Single substitutions in a nanobody against a GNAT family acetyltransferase

The target is a GNAT family acetyltransferase from Cyanidiaceae, and the binder is a nanobody; residues in both are numbered sequentially along the chains shown.

Target sequence: MSKIIDQQSLMHLYNIMRLKQVKQIDLEQLEALYQQVGWCHRPRRKLHQLMKQSWLCLAIYHQDEGQKHQLIGFGRVVSDQTWNATIWDVVIHPDYQRQGLGKYLVYQMIRLVKRQDIRHITLFAESRALSFYQHLGFEIYAKGMFWFG

Starting binder sequence: QVQLVESGGGLVQPGGSLRLSCAASGFTEVPFYMAWFRQAPGKEREGVSWLDVLGGDTTYVDSVKDRFTISRHNANNTVYLQMNMLKPEDTAIYYCAAASSYSDRGRPSDFNYWGQGTQVTVSS

Predicted starting complex, target first:
Amino acid sequence: MSKIIDQQSLMHLYNIMRLKQVKQIDLEQLEALYQQVGWCHRPRRKLHQLMKQSWLCLAIYHQDEGQKHQLIGFGRVVSDQTWNATIWDVVIHPDYQRQGLGKYLVYQMIRLVKRQDIRHITLFAESRALSFYQHLGFEIYAKGMFWFG
Amino acid sequence: QVQLVESGGGLVQPGGSLRLSCAASGFTEVPFYMAWFRQAPGKEREGVSWLDVLGGDTTYVDSVKDRFTISRHNANNTVYLQMNMLKPEDTAIYYCAAASSYSDRGRPSDFNYWGQGTQVTVSS
């Protein structure tokens, strides 16, 4: 069930959520997060590899009092750290959506990429996410090309 | 609607301390930054301290480093500015502010929401 929070209580919830840059993550929770947002199943061996190969991984945790930290958001950046960086896999747990967490995650990735003097930040957005990224300052710029075999 | 309400200002002697509070309510999305700004008579509003809301990082203007500390209370939606070793140059109206978007610099123009301000006077 989603956490239904009135507007006056939303700032308190921010005090119990934390965003971290991570090099390691609970793969069981990451696998579950991908499944909960309805993406194709990604086995843990593939998730292990993507954690190893991604330049930056960011996680958002919800810290209940006296409980283990729950993974509620994730995103990653792939880059050779020269001219280009590409954002992948921006996901927010369904119960925590519509609270600005996706925006926060993407802004933090942009901040970290810009600190490395990389100005070309790209992503591939599903149709339903175009408005979200455009509001963050992304523009449809280049044509994507796929090779299917 | 977003409301930011500052309190804790007042008159203090040089070398004294004050703690400012900013009670926040009405947010529908998590703000990127919470910050303190100040404006002395005849001067432009300047940034004092910035808090990355979910990341936890804090930043300070050089003139207040090691004297001022920005923090937040987990339970009551309040951001604080602890001000120690106060100087006459710290005399200003102090404003709490919040930004919904990332910016490189955290200038006043980057902030969407503002409190009404609280006066701090450091008098010799």
């Amino acid at each position: 069930m989603s956490k239904i929070i009135d507007q006056q209580s939303l700032m308190h919830l921010y005090n119990i959520m934390r965003l971290k840059q991570v090099k390691q993550i609970d793969l069981e929770q990451l696998e579950a997060l991908y499944q909960q947002v309805g993406w194709c199943h990604r086995p843990r061996r593939k998730l292990h590899q993507l954690m190893k190969q991604s330049w930056l991984c960011l996680a958002i945790y919800h810290q209940d009092e006296g409980q283990k930290h729950q993974l509620i958001g994730f995103g990653r950046v792939v880059s050779d750290q020269t001219w280009n960086a590409t954002i992948w896999d921006v996901v927010i747990h369904p119960d925590y959506q519509r609270q600005g967490l996706g925006k926060y995650l993407v802004y933090q990735m942009i901040r970290l990429v810009k600190r490395q003097d990389i100005r070309h930040i790209t992503l591939f957005a599903e149709s339903r996410a175009l408005s979200f990224y455009q509001h963050l300052g992304f523009e449809i710029y280049a044509k994507g090309m796929f090779w299917f075999g | 609607q977003v409301q930011l309400v500052e309190s804790g200002g007042g008159l203090v002697q040089p070398g004294g301390s004050l703690r400012l509070s900013c009670a926040a309510s009405g947010f529908t999305e998590v703000p990127f930054y919470m910050a303190w700004f100040r404006q002395a008579p005849g001067k432009e509003r300047e940034g004092v301290s910035w808090l990355d809301v979910l990341g936890g990082d804090t930043t300070y203007v050089d003139s207040v480093k090691d004297r001022f500390t920005i923090s937040r209370h987990n339970a009551n939606n309040t951001v604080y500015l602890q001000m120690n070793m106060l100087k006459p140059e710290d005399t200003a109206i102090y404003y709490c502010a919040a930004a919904s978007s990332y910016s490189d610099r955290g200038r006043p123009s980057d902030f969407n929401y503002w409190g009404q301000g609280t006066q701090v006077t450091v008098s010799s």

All structures and binding effects described here are computed predictions, not laboratory measurements.

The first variant carries Pro31 to Gly, in the first CDR loop. Introduced into this binder, the substitution is predicted to be a large setback for binding, so the starting design remains the parent. In the parent, Pro31 packs against the target's Tyr14. With glycine there, the model no longer settles on a binding arrangement it can trust, so no new contacts can be read. A likely reason is that glycine has no side chain to cover Tyr14 and makes the loop more flexible.

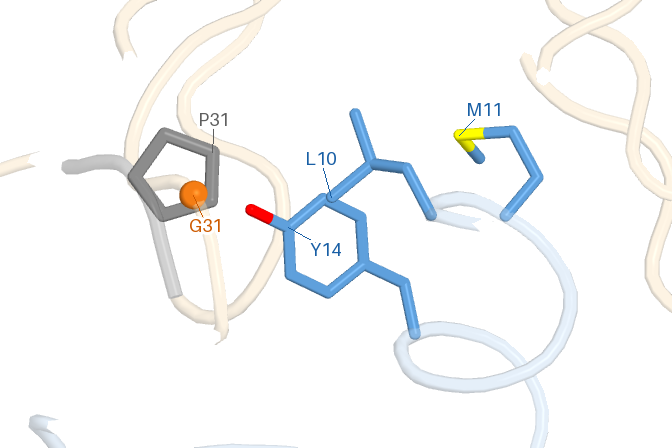
Close-up of Pro31 to Gly, with the old side chain in gray, the new one in orange and the target's Leu10, Met11 and Tyr14 in blue. These views use one predicted model apiece and draw its polar contacts as dashes; the text goes by what most predictions agree on, which may be fewer bonds.

The next variant carries Ser101 to Asp, in the third CDR loop. Its binding outlook is likely positive: the predicted gain is plain, and this variant becomes the new parent. Ser101 hydrogen-bonds to the target's Tyr107 and packs on it. Asp101 keeps both contacts and adds a salt bridge with the target's Lys103. Nearby, the backbone of binder Ser100 loses a hydrogen bond to Lys103, while the backbone of Asn76 gains one to the target's Asn15. The new pairing of opposite charges probably accounts for much of the gain.

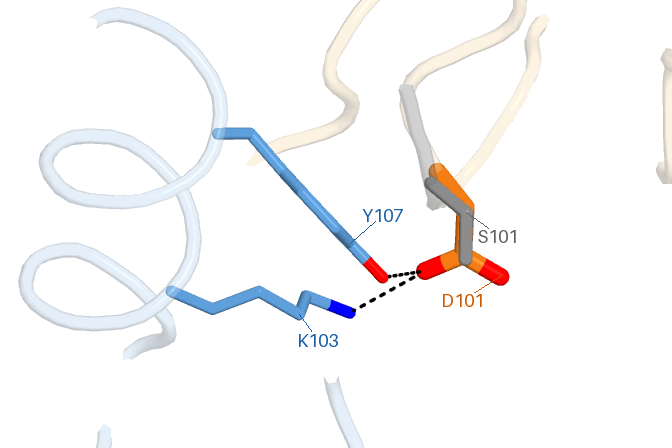
Close-up of Ser101 to Asp, with the target's Lys103 and Tyr107.

Asp52 to Thr, in the second CDR loop, comes next. With it, binding is predicted to improve over the parent, and the variant is carried forward. The contacts alone would not suggest this. Asp52 hydrogen-bonds to the target's Tyr104 and Gln108 and forms a salt bridge with Arg111, whereas Thr52 only packs on Arg111. Some contacts appear elsewhere: binder Phe32 now packs on Arg111, the backbone of Gly55 hydrogen-bonds to Tyr104, and Asp57 hydrogen-bonds to Gln108. Three backbone hydrogen bonds, from Phe32, Ala75 and Asn76, disappear. The balance of these changes does not clearly explain the improvement.

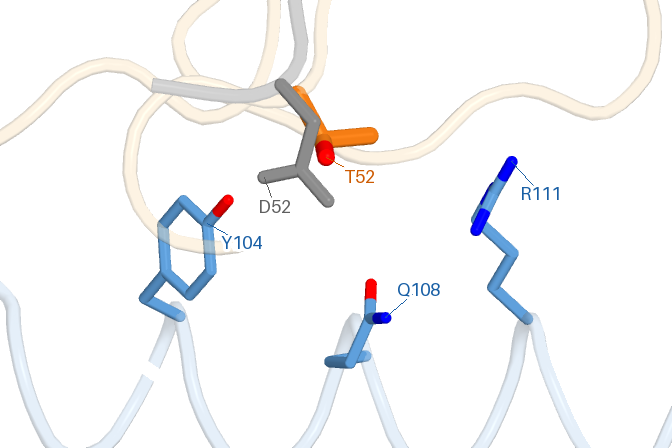
Close-up of Asp52 to Thr, with the target's Tyr104, Gln108 and Arg111.

Tyr102 to Asp returns to the third CDR loop. Once this variant is adopted, the binder is predicted to hold the target far more loosely, so the parent stays as it was. Tyr102 lies across the target's Tyr107, Ile110, Arg111 and Lys114. Asp102 gains a salt bridge with Arg111 but touches only Tyr107 and Arg111, losing Ile110 and Lys114. The packing of Thr52 on Arg111 goes too. The small charged side chain probably cannot replace the broad aromatic surface, even beside basic residues.

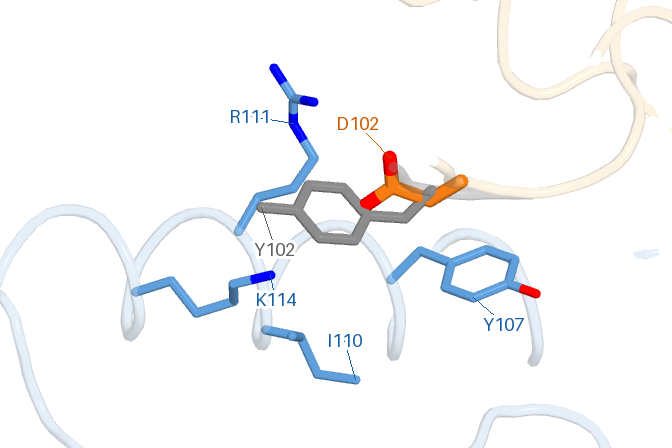
Close-up of Tyr102 to Asp, with the target's Tyr107, Ile110, Arg111 and Lys114.

Leu54 to Met is a substitution in the second CDR loop. Against the target, the Met54 form is predicted to perform worse than the parent, which is retained. Leu54 packs on the target's Met17 and Tyr104, and its backbone hydrogen-bonds to Leu19 and Tyr104. Met54 keeps the packing and reaches Leu101 as well, but the backbone pairing with Leu19 is lost. In the first CDR loop, Glu29 and Val30 also lose contacts with the target's Tyr14 and Gln99. The extra hydrophobic contact apparently does not make up for these losses.

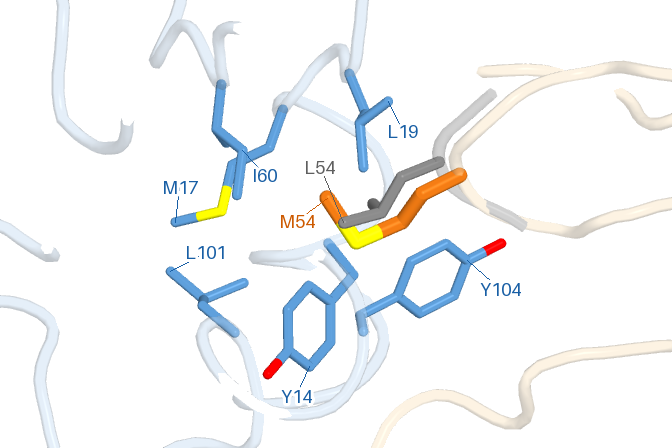
Close-up of Leu54 to Met, with the target's Tyr14, Met17, Leu19, Ile60, Leu101 and Tyr104.

Asp57 to Ser also falls in the second CDR loop. Introduced into this binder, it is predicted to be a large setback for binding, and the parent does not change. Asp57 hydrogen-bonds to the target's Gln108, packs on Arg111 and forms a salt bridge with it. The model offers no dependable placement for the Ser57 variant. Serine is polar but uncharged, so loss of the charge pairing with Arg111 is a plausible cause.

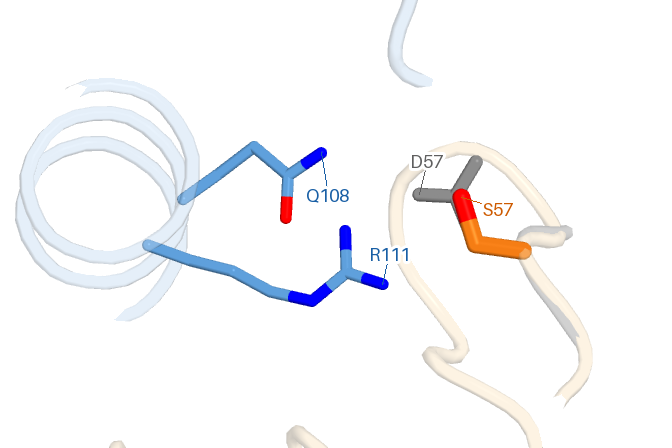
Close-up of Asp57 to Ser, laid onto the earlier design's pose, with the target's Gln108 and Arg111.

Asp57 to Gln tries a longer side chain at the same position. The binding outlook is likely negative, again by a large margin, and the parent is kept. The residue being replaced is the same Asp57, with its contacts to Gln108 and Arg111, and once more the predicted complex is too uncertain to read. Glutamine is larger than serine but equally uncharged, so the two results together suggest that the negative charge matters here.

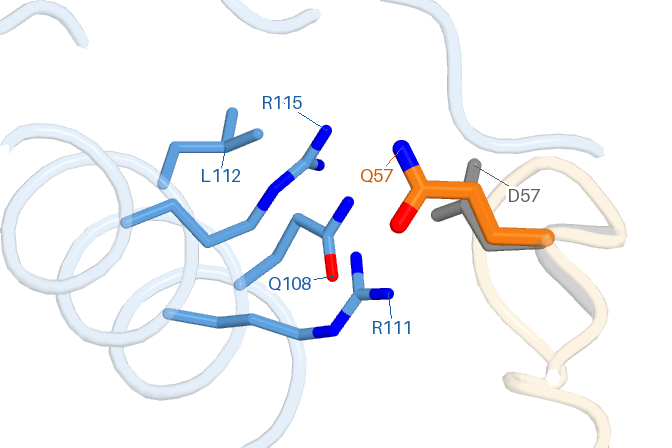
Close-up of Asp57 to Gln, laid onto the earlier design's pose, with the target's Gln108, Arg111, Leu112 and Arg115.

Gly55 to Asp sits between the two second-loop positions already examined. Here binding is predicted to improve over the parent, and the variant becomes the new parent. Gly55 offers only a backbone hydrogen bond to the target's Tyr104. Asp55 packs on Leu19, hydrogen-bonds to Tyr104 and Gln108, and forms a salt bridge with Arg111. Those polar contacts are the ones Asp52 made before its replacement. Asp57 meanwhile gives up its hydrogen bond to Gln108 and gains a salt bridge with Arg115. The added negative charge beside basic residues probably helps.

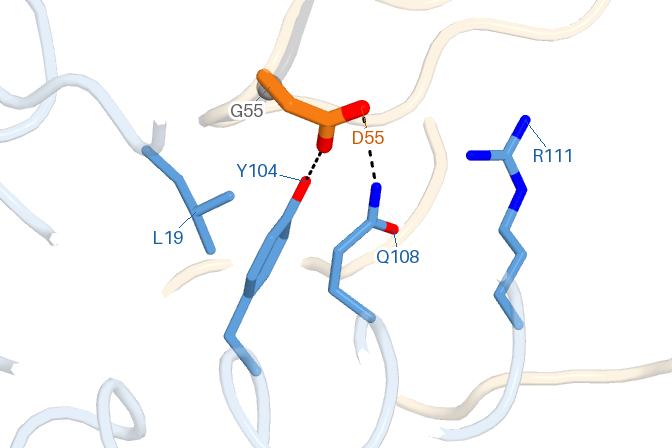
Close-up of Gly55 to Asp, with the target's Leu19, Tyr104, Gln108 and Arg111.

Leu54 to Trp revisits the hydrophobic position in the second CDR loop. Once this variant is adopted, the binder is predicted to bind the target far more loosely, so the parent stands. Leu54 still packs on Met17 and Tyr104 and still makes its backbone hydrogen bonds to Leu19 and Tyr104. With tryptophan, the model cannot place the binder with confidence. The much larger side chain may simply not fit where leucine does.

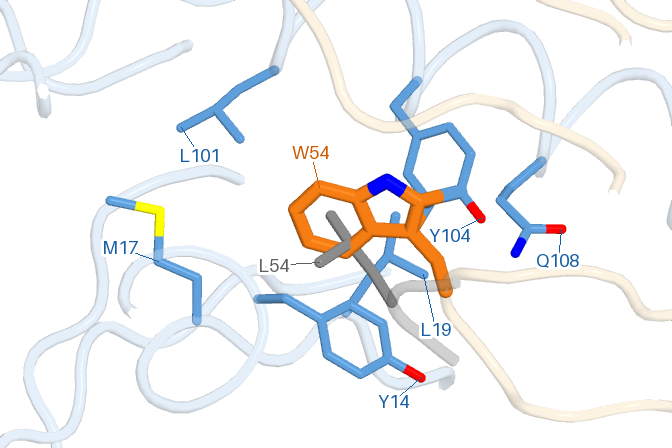
Close-up of Leu54 to Trp, with the target's Tyr14, Met17, Leu19, Leu101, Tyr104 and Gln108.

Glu29 to Asp keeps the charge in the first CDR loop but shortens the side chain. Against the target, the Asp29 form is predicted to perform about on a par with the parent, which is kept. Glu29 packs on the target's Gln99 and Gly100 and forms a salt bridge with Lys103. Asp29 keeps the packing but loses the salt bridge, probably because it is shorter. That loss seems to cost little in this setting, where binder Asp101 also pairs with Lys103.

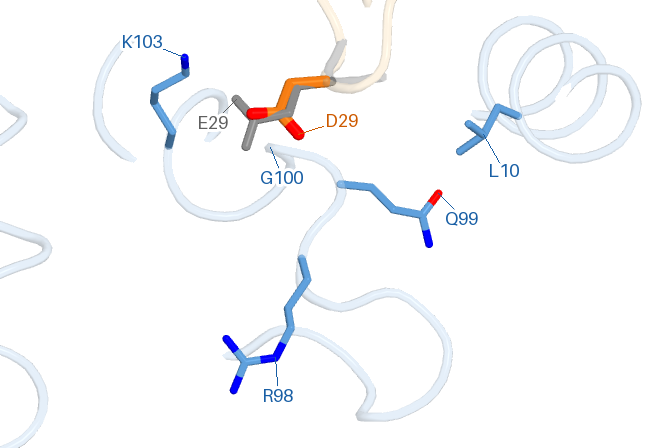
Close-up of Glu29 to Asp, with the target's Leu10, Arg98, Gln99, Gly100 and Lys103.

Thr59 to Ser lies at the edge of the second CDR loop's contact area. Introduced into this binder, it is predicted to be a roughly neutral change for binding, and the parent is unchanged. Thr59 makes only slight contact with the target's Arg111, and Ser59 has no lasting contact with the target at all. With so little interaction to lose, a small effect is unsurprising.

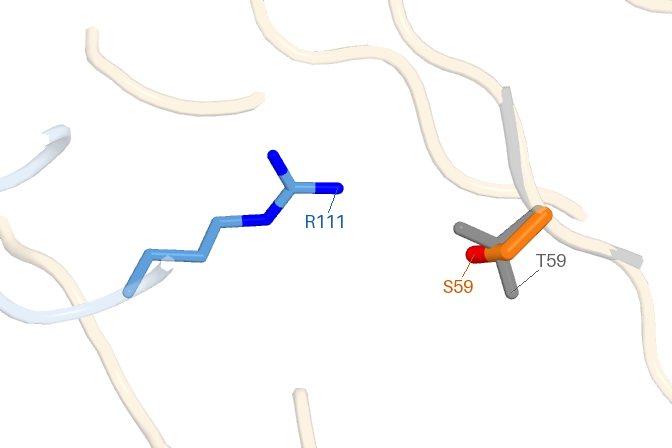
Close-up of Thr59 to Ser, with the target's Arg111.

Tyr102 to Glu places a longer acid at the third-loop position where aspartate was tried. The binding outlook is likely strongly negative, and the parent is retained. Tyr102 packs on Tyr107, Ile110, Arg111 and Lys114. Glu102 keeps only the packing on Tyr107 and adds a salt bridge with Lys114. Elsewhere, Thr52 no longer packs on Arg111, and Asp101 loses its salt bridge with Lys103. As with aspartate, one new charge pair appears not to pay for the lost aromatic surface.

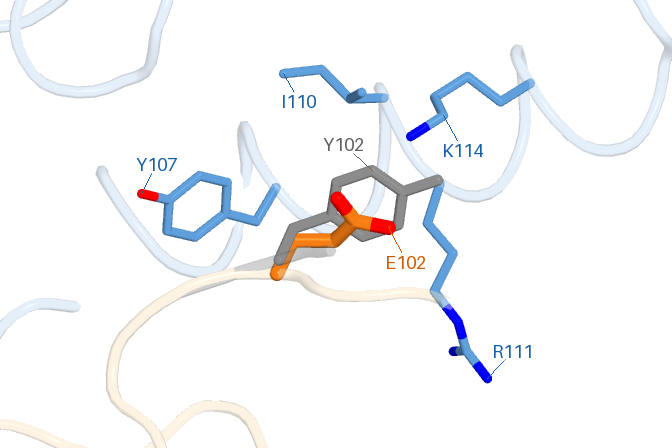
Close-up of Tyr102 to Glu, with the target's Tyr107, Ile110, Arg111 and Lys114.

Tyr102 to Phe keeps the aromatic ring and removes only the hydroxyl group. Binding is predicted to hold about steady against the parent, which keeps its tyrosine. Phe102 packs on the same four target residues as Tyr102: Tyr107, Ile110, Arg111 and Lys114. This suggests that the ring does most of the work here and the hydroxyl adds little.

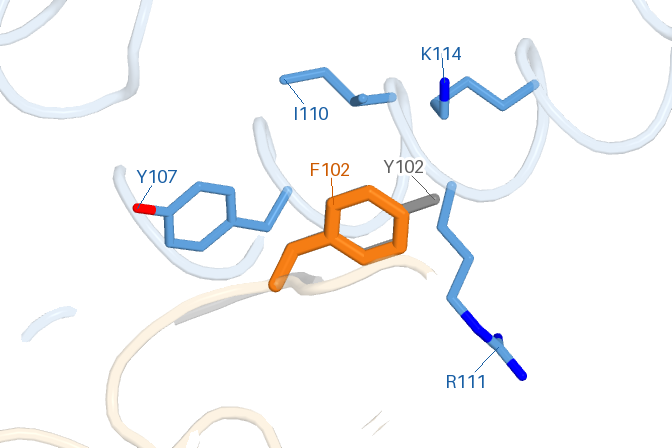
Close-up of Tyr102 to Phe, with the target's Tyr107, Ile110, Arg111 and Lys114.

Asp104 to Ser is another substitution in the third CDR loop. Once this variant is adopted, the binder is predicted to bind the target more loosely, and the parent remains in place. Asp104 forms a salt bridge with the target's Lys114. Ser104 makes only marginal contact with that lysine. Losing the charge pair is the likely reason for the decline.

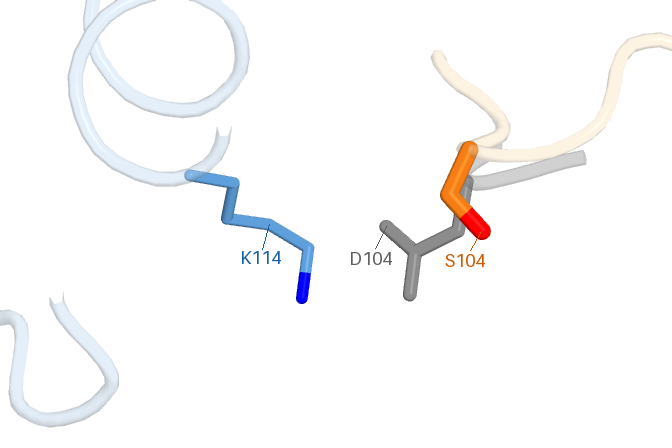
Close-up of Asp104 to Ser, with the target's Lys114.

Asp101 to Leu replaces the aspartate introduced earlier in the third CDR loop. Against the target, the Leu101 form is predicted to perform worse than the parent, which is not replaced. Asp101 forms a salt bridge with Lys103, hydrogen-bonds to Tyr107 and packs on it. Leu101 keeps only the packing on Tyr107. A hydrophobic side chain cannot supply the polar contacts, which probably explains the drop.

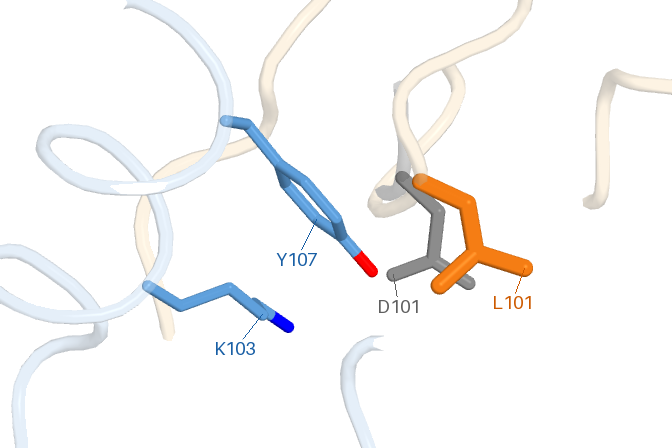
Close-up of Asp101 to Leu, with the target's Lys103 and Tyr107.

The best design overall therefore combines Ser101 to Asp, Asp52 to Thr and Gly55 to Asp, and it is predicted to bind far better than the starting design.

Best binder sequence: QVQLVESGGGLVQPGGSLRLSCAASGFTEVPFYMAWFRQAPGKEREGVSWLTVLDGDTTYVDSVKDRFTISRHNANNTVYLQMNMLKPEDTAIYYCAAASDYSDRGRPSDFNYWGQGTQVTVSS

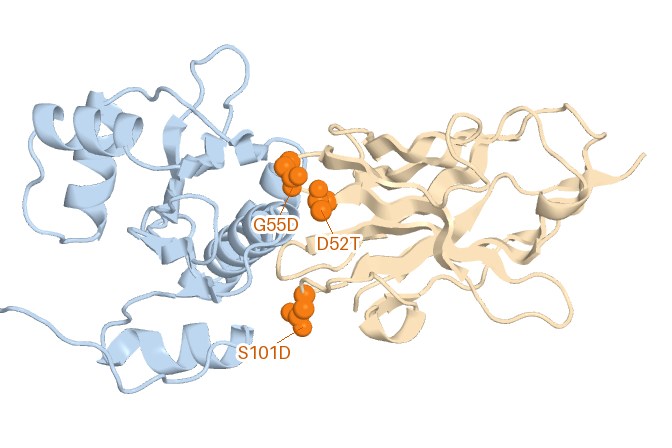
The whole final complex, with the target in pale blue, the binder in pale orange and the side chains that differ from the start shown as orange spheres.

Taken together, the predictions favor a binder that sets acidic side chains against the target's basic residues. Asp101 pairs with Lys103, Asp55 with Arg111, Asp57 with Arg111 and Arg115, and Asp104 with Lys114. Uncharged replacements at 57, 101 and 104 are all predicted to weaken binding, most severely at 57. Placement matters as much as charge: aspartate is favored at 55, yet threonine is preferred to it at 52, for reasons the contacts leave open.

Position 102 calls for an aromatic ring across Tyr107, Ile110, Arg111 and Lys114. Tyrosine and phenylalanine look equivalent, while both acids are strongly disfavored. Position 54 favors leucine, with methionine worse and tryptophan much worse. At position 31, proline is best kept over glycine. Positions 29 and 59 tolerate the conservative changes tried, so they offer little leverage on this evidence. The main things to avoid are removing the acids that face Lys103, Arg111 and Lys114, trading the aromatic ring at 102 for a charge, and enlarging the side chain at 54.